# A nanobody against a bacterial metallopeptidase family protein

The surface covered by the starting nanobody, on a bacterial metallopeptidase family protein, comprised a helix end, the loop following it and part of a further helix.

Target sequence: MEREEFDLIVEQCWNELPEEWKKELEEANISYEIIDLATNEIAAKAGTSPWNLLGLFSGVPKTVRHKGFEPMAFPDRITVFRLPIMSRVFDIENLRKTIKHVLYHEIGHYFGLSEDELRQAQGDPL

Starting nanobody: QVQLQESGGGSVQAGGSLTLSCAASGYTDNEKFIGWFRQAPGKENEGVAAIYRSDGSTTYADSVKGRFTISRDNAKDTVYLRMNSLKPEDTAIYYCASEHVPEGSTISRMYWGQGTQVTVSS

Both chains are numbered sequentially, without an antibody numbering scheme. All structures and binding effects here were computed, and none is an experimental finding.

Initially, the nanobody's F33, F37, A50 and T59 surrounded target F90. Its E44 formed a salt bridge with target R82, while E99 and S108 in CDR3 engaged target R88. Each candidate was compared with the parent sequence, the best design up to that point.

## CDR2 and CDR3 around target F90 and R88

The first candidate combined Y52L in CDR2 with I107T and S108D in CDR3, and ranked lower. Y52 and I107 had only grazed target F90 and E115, respectively, while S108 had hydrogen-bonded to R88. Aspartate might have suited that arginine, but the complex could not be modelled reliably, leaving the cause unclear.

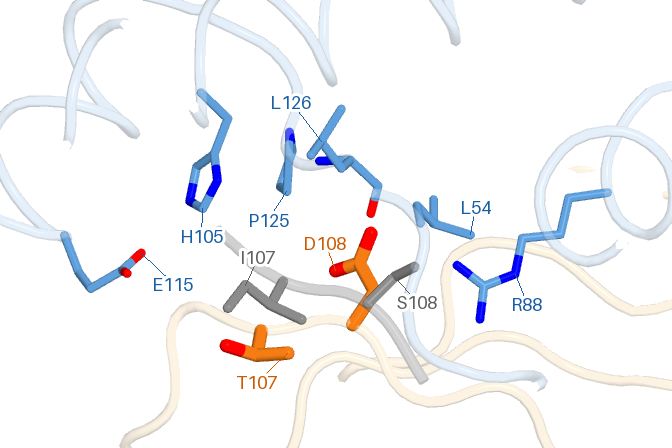
I107T and S108D overlaid on the parent pose near target L54, R88 and E115, with old side chains gray, new ones orange and target residues blue. Only one of the repeated predictions is pictured each time, with dashes for its possible hydrogen bonds; the text goes by what most predictions agree on, which may be fewer bonds.

A50L in CDR2 with S105G in CDR3 gave a poorer predicted binder. A50 had rested against target F90, and S105 had brushed R119. No dependable pose emerged; leucine may have crowded F90, or glycine may have loosened the loop.

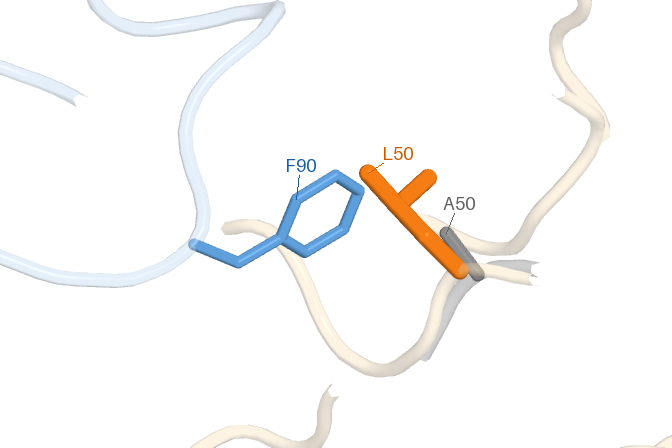
A50L overlaid on the parent pose beside target F90.

T59V in CDR2 with I107T was predicted to be highly advantageous. Valine kept threonine's contact with target F90 and also reached D91. Replacing a hydroxyl with a methyl plausibly suited the aromatic ring, though neither swap was tested alone. Residue 107 merely traded a faint contact with target E115 for one with L126. Both swaps entered the parent sequence.

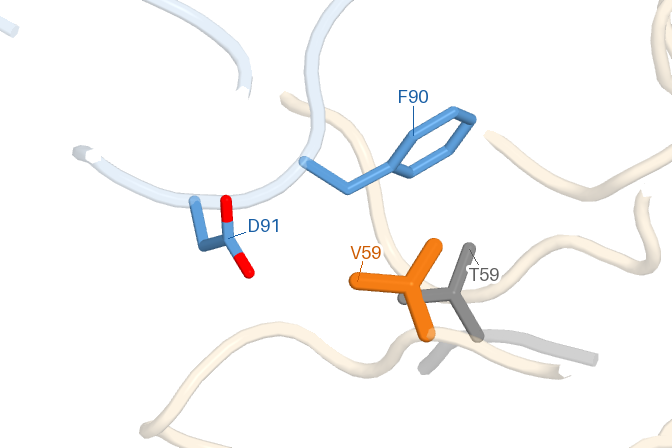
T59V beside target F90 and D91.

The candidate carrying F33I in CDR1 and S108L ranked far lower. The swaps removed an aromatic partner of target F90 and the hydroxyl that bonded to R88. Either loss could have mattered, and the model found no convincing placement.

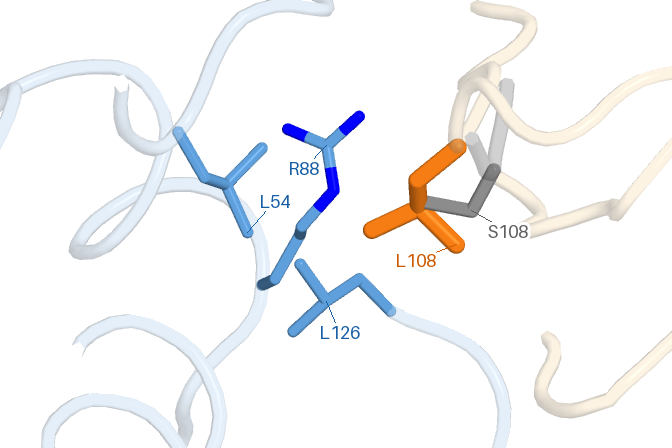
S108L overlaid on the parent pose near target L54, R88 and L126.

F33L with R109N in CDR3 was predicted to be severely damaging. F33 had lain against target F90, whereas R109 had only skimmed N52 and R88. The new pose was uncertain, but an aliphatic side chain may have been a poor substitute for the flat ring.

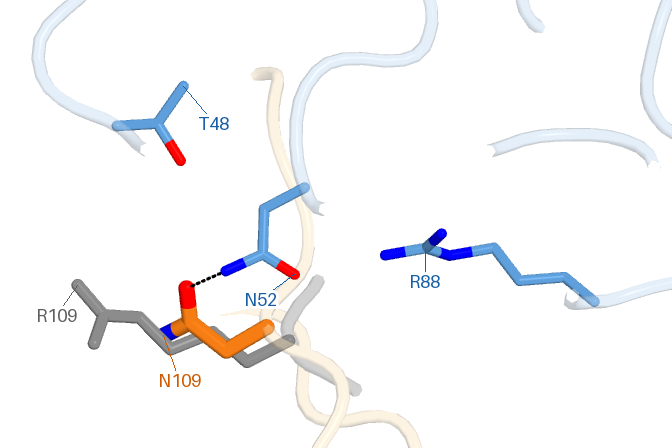
R109N with target T48, N52 and R88.

Y52I and S108R together made a much poorer predicted binder, with no trustworthy pose. Y52 had lightly touched target F90 and N94. Arginine at 108 would have put a bulky positive group where serine had bonded to target R88, a possible source of repulsion.

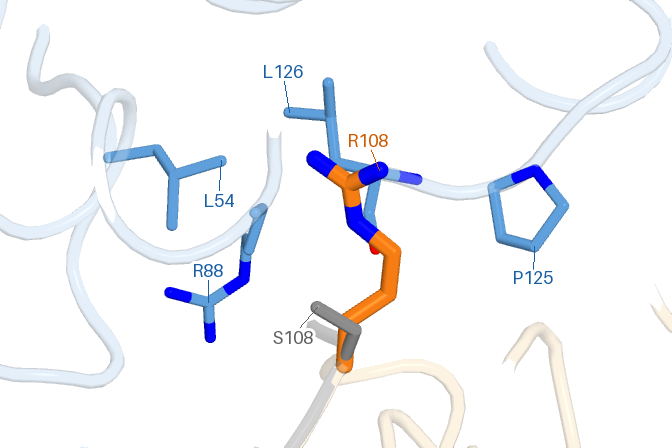
S108R overlaid on the parent pose near target L54, R88, P125 and L126.

The CDR3 pair V101T and S108G was predicted to be tolerated, ranking about level with the parent sequence, which was retained. Residue 101 gave up packing against target P125 for a glancing contact with L126. Glycine still bonded to R88 through its backbone, suggesting that the serine hydroxyl was dispensable here.

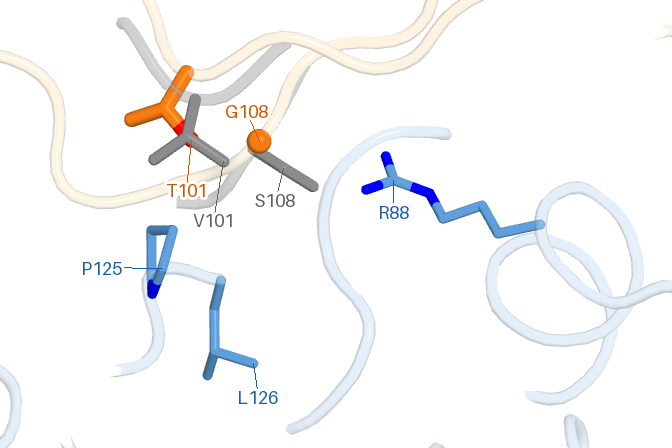
S108G and V101T with target R88, P125 and L126.

## CDR3 along target N52–G55 and H101–E106

S105P, T106S and T107Y together ranked higher. Their predecessors had made only marginal contacts. Now P105 lay against target H101 and H105, while S106 formed backbone-to-backbone hydrogen bonds with L54 and G55 and also bonded to H105 and E106. Y107 brushed target N52, L53 and L54, and S108 gained a backbone bond to R88.

Proline may have stiffened the loop while the smaller serine let it settle closer, although their contributions could not be separated. All three swaps were carried forward.

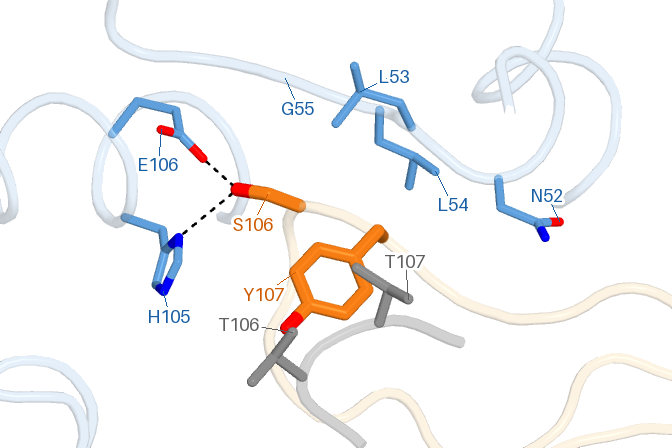
T106S and T107Y, with the old binder overlaid on the new pose, beside target N52–G55, H105 and E106.

Y52F with Y107L ranked much lower. F52 lost tyrosine's light contacts with target F90 and N94, and L107 leaned on T48 instead of skimming N52–L54. Both swaps removed a hydroxyl, but such modest contact changes did not explain the size of the drop.

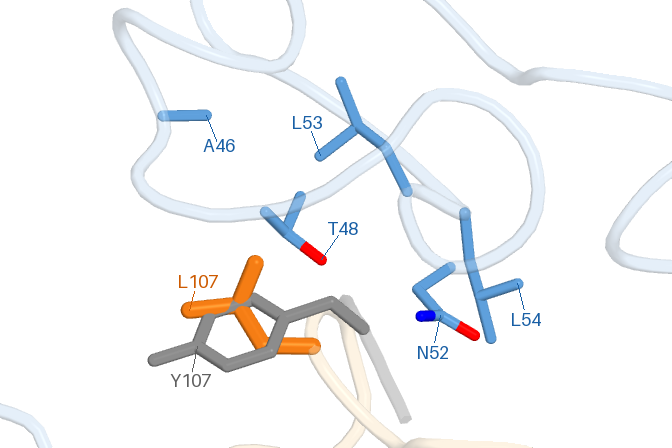
Y107L with target A46, T48 and N52–L54.

The prediction for K32I in CDR1 with S106T was strongly damaging. K32 had contacted target L126, while isoleucine found no consistent partner. T106 lost serine's hydrogen bonds to L54, G55, H105 and E106, and only grazed A46, H105 and E115. Its extra methyl may have kept the loop from seating closely.

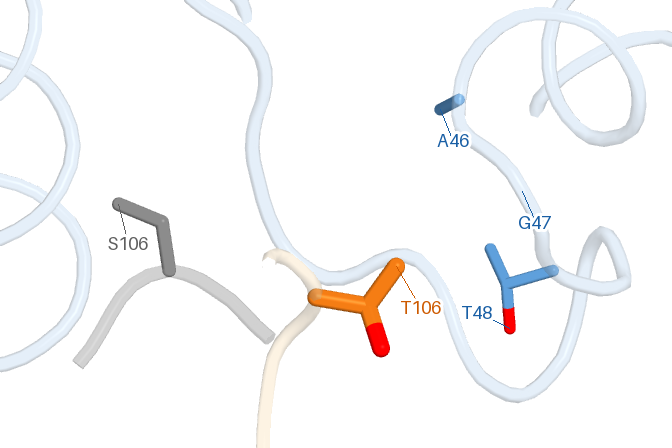
S106T, with the old binder overlaid on the new pose, near target A46, G47 and T48.

F33A, E99I and S108L produced a far poorer predicted binder that could not be placed with confidence. All three original residues had engaged target R88: F33 by packing, E99 by a salt bridge and S108 by hydrogen bonds. F33 had also met F90, and S108 the backbone of N52. Stripping away ring, charge and hydroxyl together probably left R88 poorly accommodated.

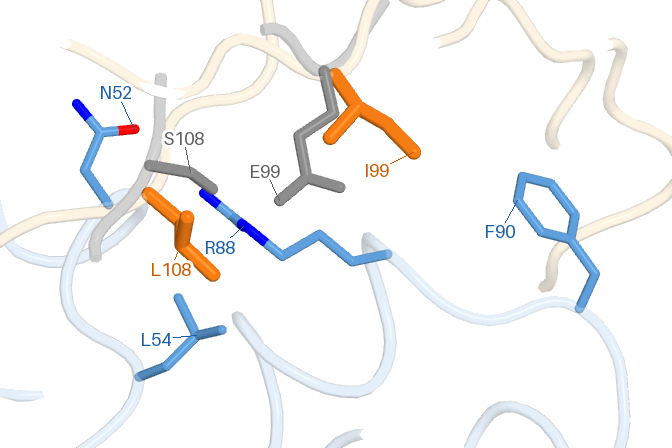
S108L and E99I overlaid on the parent pose near target N52, L54, R88 and F90.

Pairing S106T with M110D in CDR3 ranked far lower, and the binding geometry was unresolved. Threonine again replaced the hydrogen-bonding serine, while aspartate removed a methionine that had lain against target R88. A charge would not necessarily compensate for that nonpolar packing.

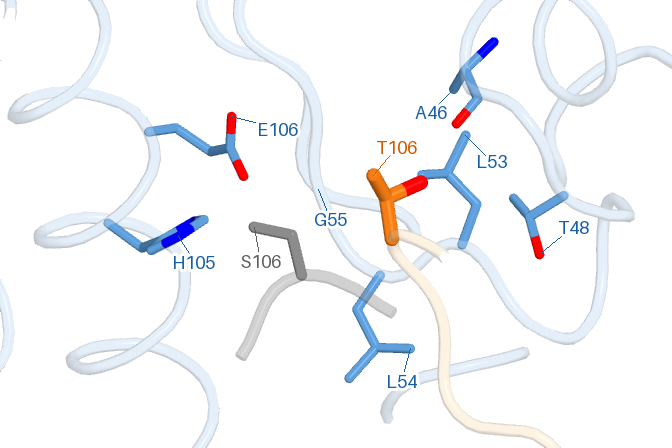
S106T overlaid on the parent pose near target L54, G55, H105 and E106.

V59L, E99D and S108E were together predicted to be very damaging. Leucine added bulk beside target F90, aspartate shortened the salt-bridge partner of R88, and glutamate replaced the serine bonded to N52 and R88. With no reliable pose, the cause remained open, but extra negative charge near R88 did not rescue this combination.

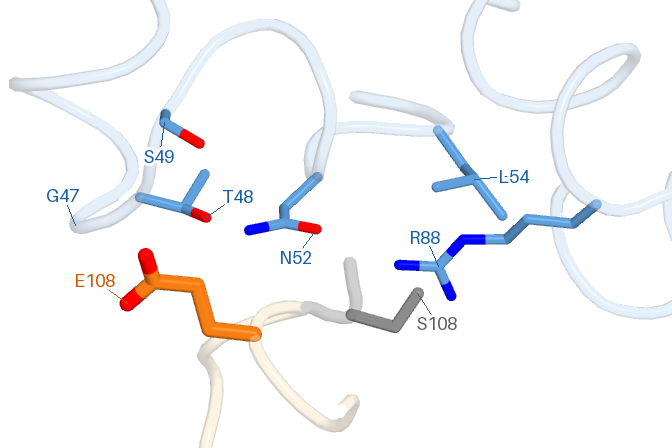
S108E with target G47–S49, N52, L54 and R88.

V101I with S108T gave a better predicted binder. Neither valine nor isoleucine at 101 made a lasting target contact. T108 kept the backbone bond to target N52 and gave up the bonds to R88, nestling instead against N52 and L54. Y107 gained a hydrogen bond to the backbone of target A46 and packing against T48.

These gains apparently outweighed the loss of M110's contact with target R88 and the approach of K32 to that like charge. Threonine's methyl offered a plausible explanation, though I101 could have acted through loop shape. Both swaps joined the parent sequence.

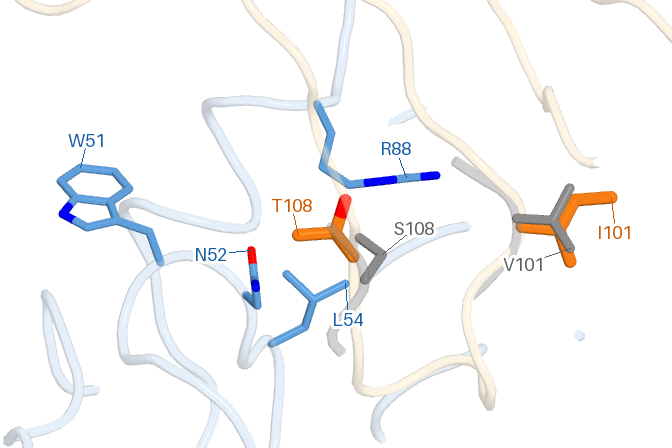
S108T and V101I with target W51, N52, L54 and R88.

## The contacts with target F90, the histidines and L54

A50L with P105L ranked much lower and yielded no credible pose. Leucine again replaced the small alanine against target F90, and the proline ring that had met H101 and H105 was gone. Crowding, a looser loop or both could have been responsible.

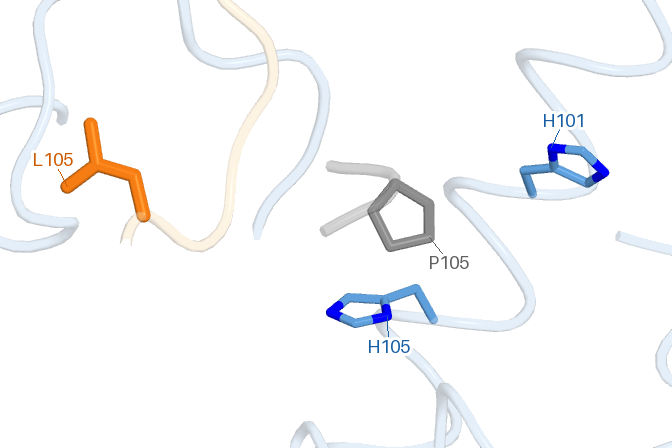
P105L overlaid on the parent pose beside target H101 and H105.

The combination of F33M, S106L and T108A was a far poorer predicted binder. M33 kept contact with target F90 but lost R88. L106 lay against G47, without serine's contacts with L54, G55 and E106, and A108 exchanged N52 and L54 for a backbone bond to R88. Y107 shifted from target A46 toward L54, G55 and H105, while P105 left both histidines. The loop appeared to have slipped from its seat.

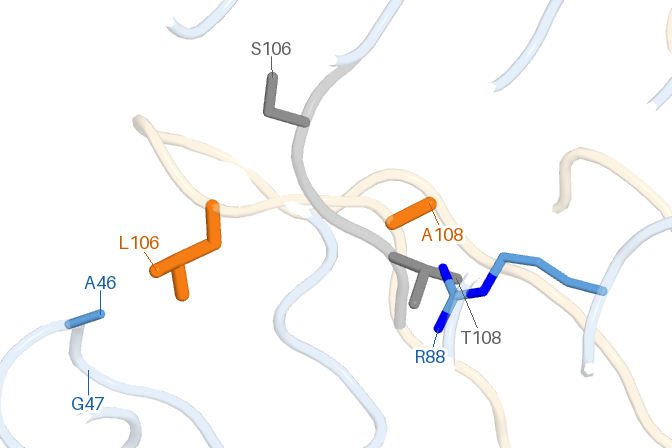
S106L and T108A, with the old binder overlaid on the new pose, near target A46, G47 and R88.

## What the target surface favors

The best design overall was the candidate that introduced V101I and S108T. It differed from the start by T59V, V101I, S105P, T106S, I107Y and S108T, and ranked far higher, though its predicted interface was only moderately confident.

Final nanobody: QVQLQESGGGSVQAGGSLTLSCAASGYTDNEKFIGWFRQAPGKENEGVAAIYRSDGSTVYADSVKGRFTISRDNAKDTVYLRMNSLKPEDTAIYYCASEHIPEGPSYTRMYWGQGTQVTVSS

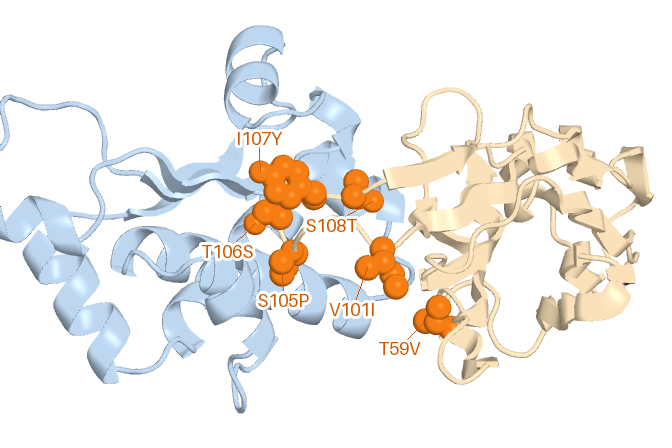
The whole final complex, with the target pale blue, the binder pale orange and side chains that differ from the start as orange spheres.

The predictions favored a nonpolar cradle for target F90, made of aromatic F33 and F37, small A50 and compact V59. Target R88 was served by E99's salt bridge and the same phenylalanines. The framework's F37 and E44, the latter paired with target R82, were never varied.

In CDR3, they favored rigid P105 against target H101 and H105, small polar S106 bonding to L54 and E106, aromatic Y107 beside A46, T48 and L53, and compact T108 against N52 and L54.

They argued against replacing F33, Y52 or E99, enlarging residues 50 or 106, and putting long or charged side chains at 108. Because every swap came with others, these remain inferences about combinations, best tested one position at a time.